Substitutions in a minibinder against the S23 ribosomal protein

A tyrosine, the next-to-last residue of its chain, marks one end of our site on the S23 ribosomal protein of Tannerella serpentiformis. The rest is mostly helical, with methionines and an isoleucine flanked by arginines.

Here is the target: MAGKSFRELIVWERAMQLAVYAYRLTLLLPREEKFAIGDQMRRSAVSIPSNIAEGNARGPKEMVHFLQYAQGSRVELETQVEICYRVGYITEAHLRQHIELSTEVGRMISSMIKTLSKYY

And here is the starting binder, 65 residues long: MPKTESERRLDEAVDKLYDKGLGEDTTDLDDLVAAIQAFALFHGITNNLIAQAKEAAKKILERRA

All structures and effects here come from computation, and none from experiment. Each mutant is made from the working design, the best binder so far.

1. We begin with A35P, in the binder's second helix, where alanine only grazes the target's S111 and T115. Can you tell me whether predicted binding gets worse or better? Better, most likely. Proline rests against both residues and the target's M112, so its compact ring probably fills space that alanine leaves open. Binder K16 also gains contact with target Y119. We keep A35P.

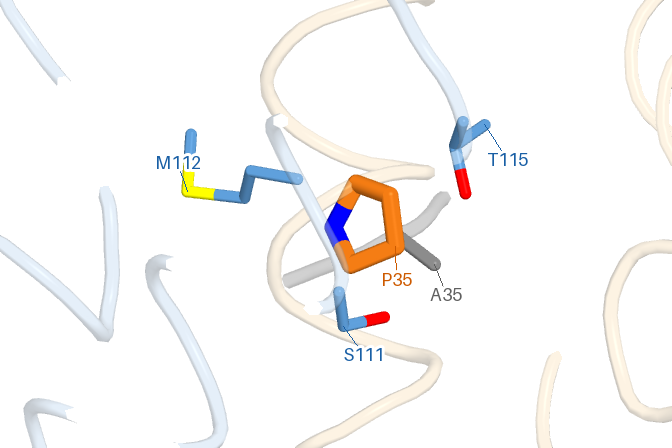
A35P beside S111, M112 and T115, with the old side chain gray, the new one orange and target residues blue. In every panel, a dashed line is a polar contact in that particular model; the description keeps to bonds found in a majority of the models.

2. Binder D31 forms a salt bridge with target R107, and P35 lies against target S111, M112 and T115. Is predicted binding better after D31L and P35N, or not? It is not; it's far worse. Leucine touches target R107 and M108 but has no charge to offer, while asparagine hydrogen-bonds to S111 and T115. These contacts seem a poor trade for the bridge and proline's packing, though we cannot divide the blame.

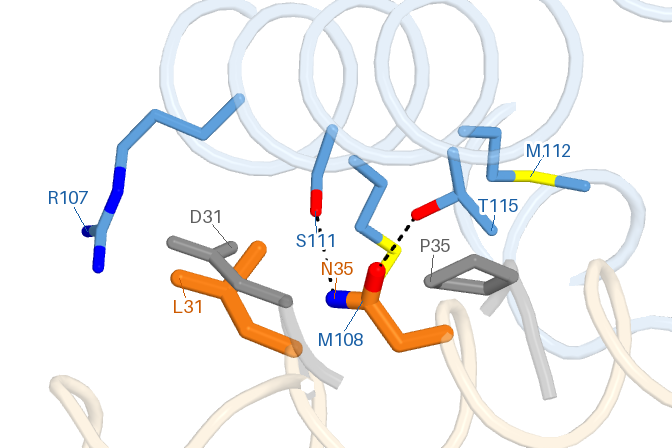
D31L and P35N with target R107, M108, S111, M112 and T115.

3. Now take D30E with P35A, which undoes the proline. Binder D30, in the second helix, touches target I10 and M108 and pairs with R14. Which direction does the modelled affinity move? Downward. Glutamate keeps all those partners, but alanine holds only target T115, giving up S111 and M112. Given our first mutant, losing proline is the likelier cause.

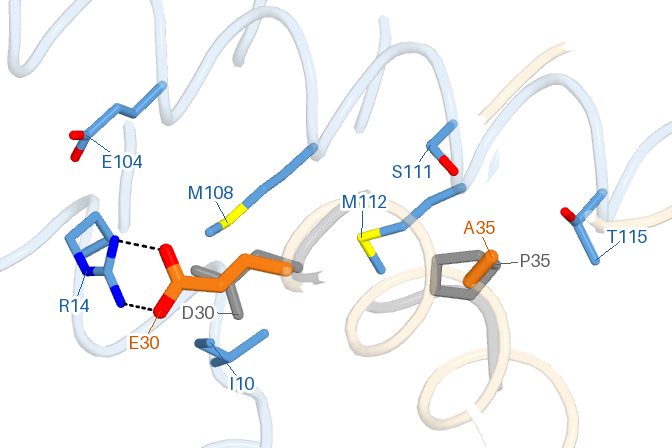
D30E and P35A with target I10, R14, M108, S111, M112 and T115.

4. Binder A34 sits against the target's M108 and M112. Does the A34M mutant retain less predicted affinity than the working design? Yes, far less. No reliable bound arrangement emerges, so we have no new contacts to inspect. Methionine suits a greasy surface chemically, but there is probably room here for little more than a methyl group.

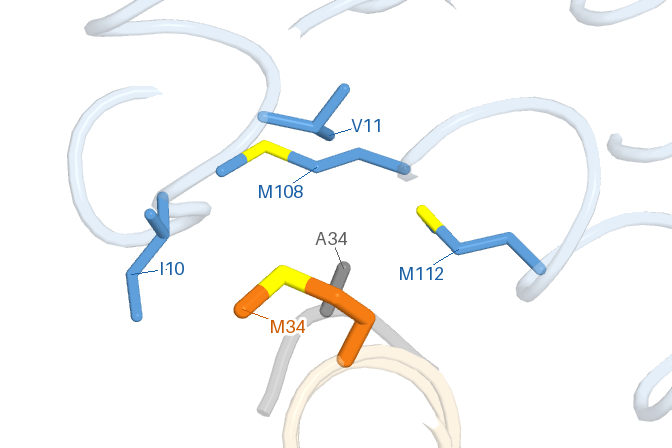
A34M with target I10, V11, M108 and M112.

5. Binder Q37, in the second helix, hydrogen-bonds to the target backbone at E8 and I10 and leans on L9, while binder D30 pairs with target R14. Up, down or flat: how do D30E and Q37L affect computed binding? Down, and a long way. The binder cannot be placed with confidence. Since D30E keeps its contacts in the third mutant, suspicion falls on leucine, whose side chain cannot form hydrogen bonds.

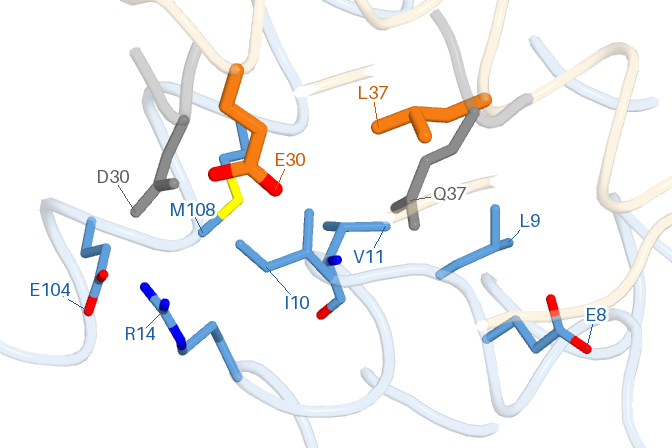
D30E and Q37L laid onto the earlier design's pose, near target E8, L9, I10, R14 and M108.

6. Consider D31N with A34S, replacing the aspartate paired with target R107 and the alanine against target M108 and M112. Would you expect binding to get worse or better? Far worse, the prediction says. Asparagine hydrogen-bonds to the M108 backbone but loses the salt bridge, and binder D28 loses its own bridge to R107. Serine touches only M112. Both the missing charge and a hydroxyl among methionines may contribute.

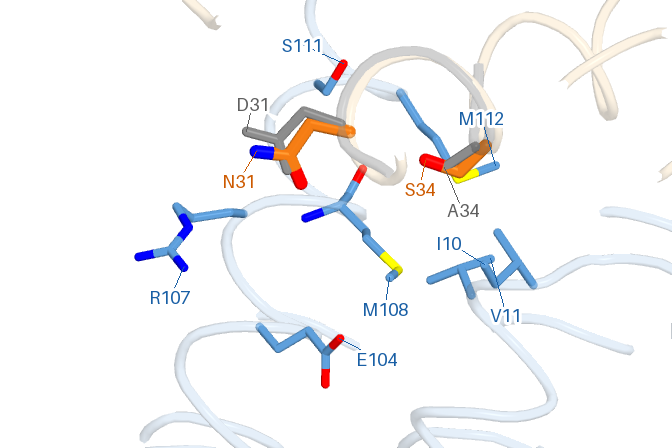
D31N and A34S with target R107, M108, S111 and M112.

7. Binder H43, late in the second helix, hydrogen-bonds to target Y120, and P35 nestles against target S111, M112 and T115. Is modelled binding better after P35W and H43W, or not? No, it's much worse. No trustworthy complex is found. Tryptophan is plausibly too large for proline's place, although the second substitution may share the responsibility.

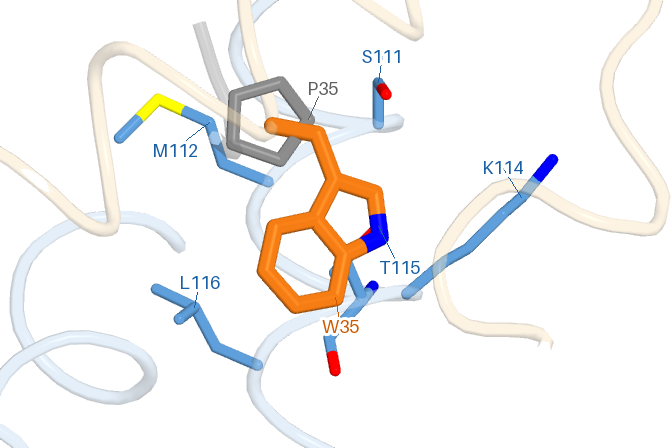
P35W laid onto the earlier design's pose, with target S111, M112, K114, T115 and L116.

8. D30Y and P35Y put tyrosines in place of the aspartate paired with target R14 and the proline against target M112 and T115. Which way does the predicted affinity move? Steeply downward. With the binder's position uncertain, we can only reason from chemistry: a charge pair is gone, and two large rings may crowd a closely fitting helix face.

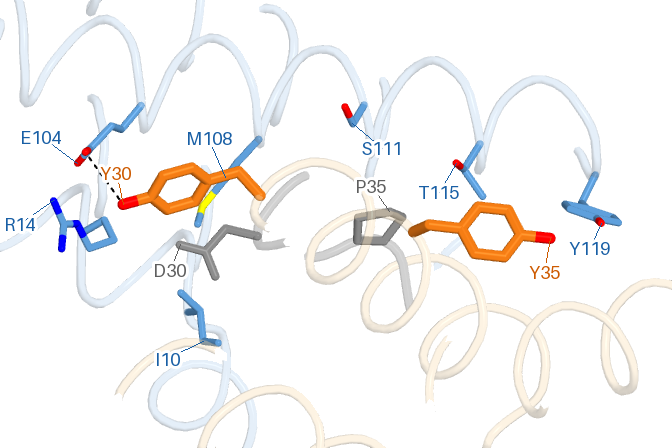
D30Y and P35Y with target I10, R14, M108, S111, T115 and Y119.

9. Binder D28, in the loop before the second helix, bridges to target R107, while H43 bonds to target Y120. Does the mutant with D28W and H43W retain less computed affinity than the working design? Yes, much less. It finds no convincing way to sit on the target. Lost charge or added bulk could be responsible, and neither substitution is tested alone.

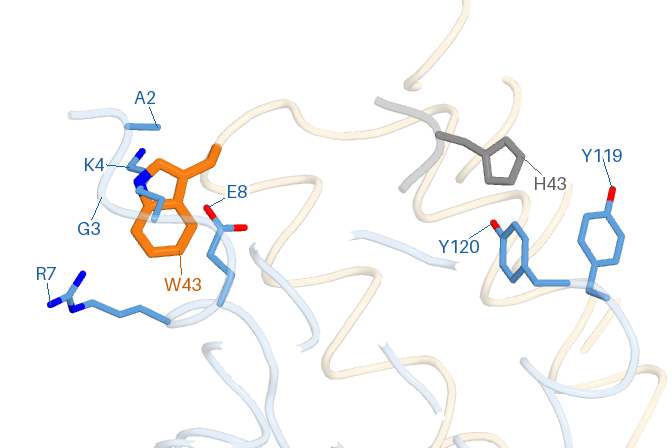
H43W laid onto the earlier design's pose, with target K4, R7, E8, Y119 and Y120.

10. Q37F replaces the glutamine that holds the target backbone at E8 and I10, and L49A shortens a third-helix leucine that just brushes E8. Answer with up, down or flat: what happens to predicted binding? Down, sharply. Again there is no dependable structure. Phenylalanine, like leucine, cannot supply glutamine's hydrogen bonds, which seems more serious than trimming a marginal contact.

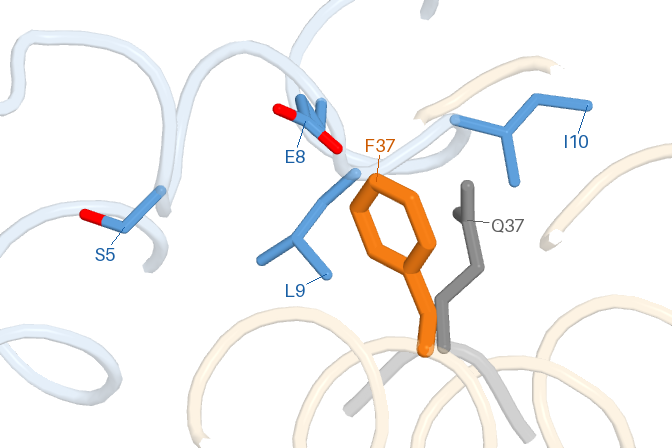
Q37F laid onto the earlier design's pose, with target S5, E8, L9 and I10.

11. In the binder's third helix, L49 and I50 both skim target E8. Can you tell me, please, whether modelled binding gets worse or better with L49S and I50L? Most likely neither. Neither new residue keeps a steady hold on the target, and binder V33 and L41 lose touch with target I10 and S5, respectively. This edge apparently contributes little, and the working design stays as it is.

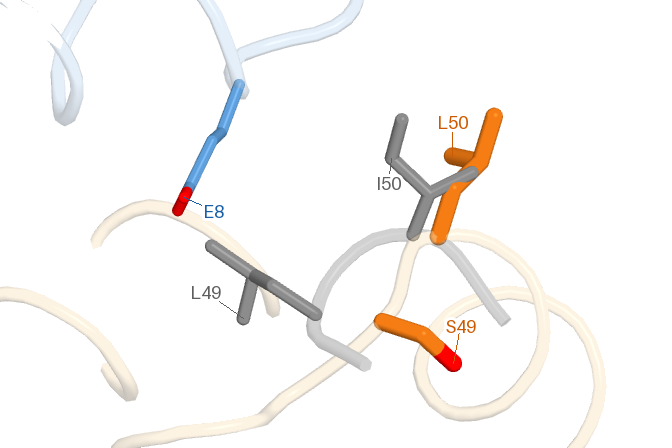
L49S and I50L with target E8.

12. Binder D19, in the first helix, has no lasting target contact, while F39, in the second, lies against target Y119 and Y120. Is predicted binding better after D19E and F39V, or not? Better, yes. E19 also stays clear of the target, valine keeps only Y119, and binder H43 moves its hydrogen bond from Y120 to Y119. A smaller side chain may let the tyrosines settle more comfortably, but the contacts do not clearly explain the gain. We carry both substitutions forward.

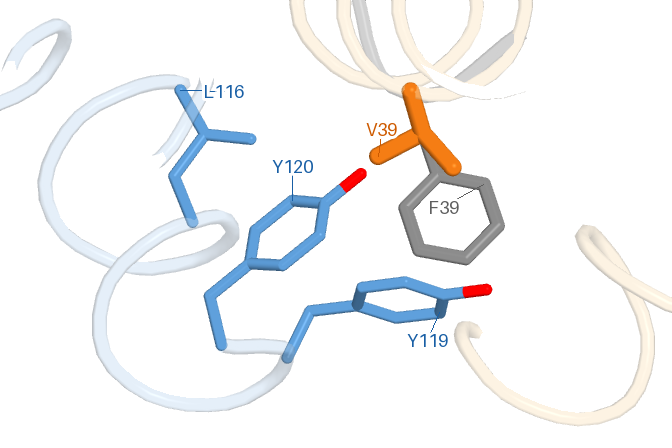
F39V with target L116, Y119 and Y120.

13. D31E lengthens the acid paired with target R107, and H43L replaces the histidine now bonded to target Y119. In which direction does the computed affinity move? Upward. Glutamate keeps the salt bridge and the backbone hydrogen bond to target S111, and adds packing against that serine. Leucine makes no steady target contact. The longer acid plausibly fits better, though we cannot separate the two effects. Both join the working design.

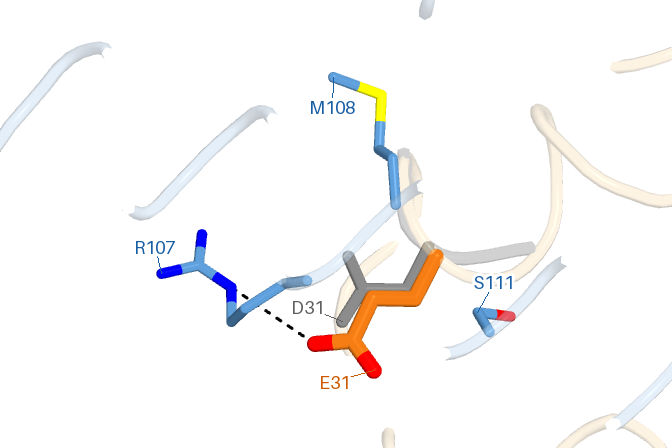
D31E with target R107, M108 and S111.

14. In the binder's first helix, K16 rests on target Y119, and K20 on target K118 and Y119. Does the mutant with K16I and K20S retain less predicted affinity than the working design? Yes, it retains less. Isoleucine loses the tyrosine, serine scarcely reaches K118, and the binder shifts. Despite some new second-helix packing, binder D25 and D28 lose their bridges to target K114 and R107, and D28 ends up near the target's like-charged E104. The long lysines probably help hold the binder in position.

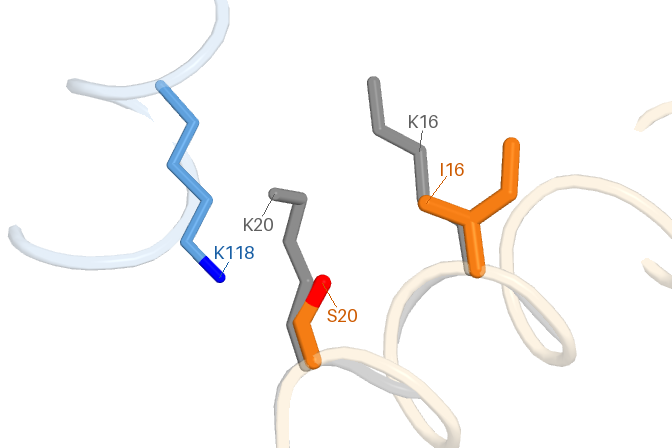
K20S and K16I near target K118, with the old binder laid onto the new pose.

15. Now pair K16I with Q37E, changing the lysine on target Y119 and the glutamine bonded to the target backbone at E8 and I10. Up, down or flat for predicted binding? Down, by a wide margin. The complex is too uncertain for us to read its contacts, so this mutant alone cannot tell us which substitution matters.

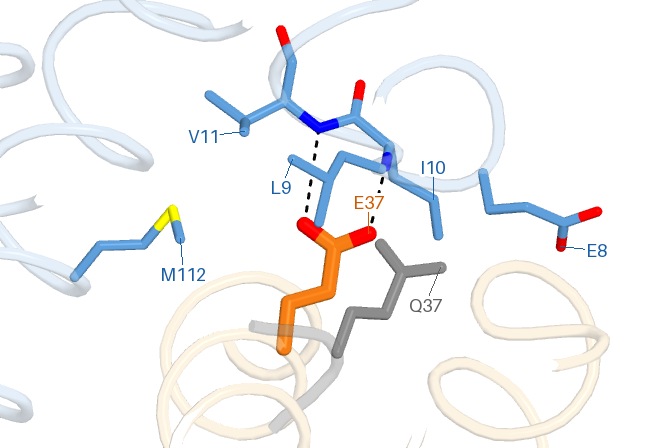
Q37E with target E8, L9, I10, V11 and M112.

16. Take Q37E by itself, replacing that same glutamine beside target E8, L9 and I10. Can you tell me whether computed binding gets worse or better? Most likely neither. Glutamate loses the bond to E8 but keeps the one to the I10 backbone, and lies against L9 and I10. A polar side chain of similar shape apparently suffices, so the previous loss points to K16I, alone or in combination. We keep glutamine.

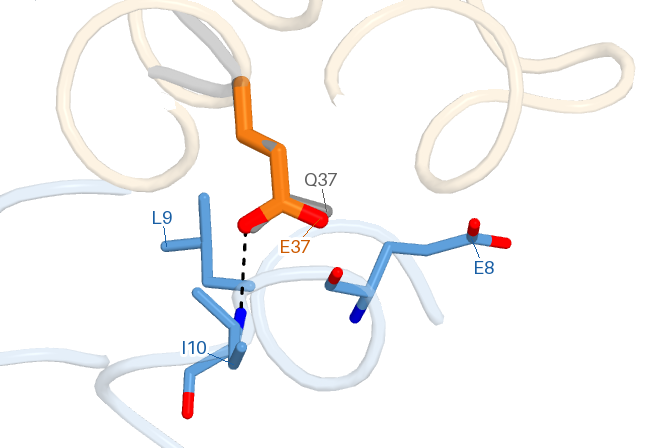
Q37E with target E8, L9 and I10.

The best design overall is therefore the thirteenth mutant, carrying D19E, D31E, A35P, F39V and H43L. It is predicted to bind far better than the starting design, with a confidently modelled interface.

Its sequence is: MPKTESERRLDEAVDKLYEKGLGEDTTDLDELVAPIQAVALFLGITNNLIAQAKEAAKKILERRA

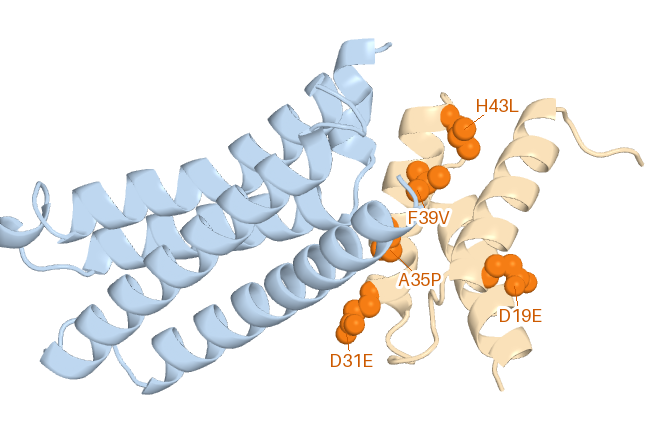
The whole final complex, with the target pale blue, the binder pale orange and side chains that differ from the start as orange spheres.

So what does this target want from a binder? The predictions favor a closely fitting second helix with compact residues at its center: A34 against target M108 and M112, and P35 against target M112 and T115. They favor acids facing the target's positive charges, with binder D25 at target K114, D30 at target R14, and D28 and E31 at target R107. At binder position 37, they accept glutamine or glutamate, each able to hydrogen-bond to the target backbone.

Around target Y119, the favored design places binder K16, L17, K20 and V39, while binder F42 meets target Y120 and the stretch from N56 to M63. Binder positions 49 and 50 seem tolerant, and the hydrogen bond from position 43 appears dispensable. The predictions argue most directly against bulk at binder position 34. With less certainty, because those substitutions come in pairs, they also discourage large rings at 35, hydrophobic residues at 37, removing the interface acids, and replacing the lysines at 16 and 20.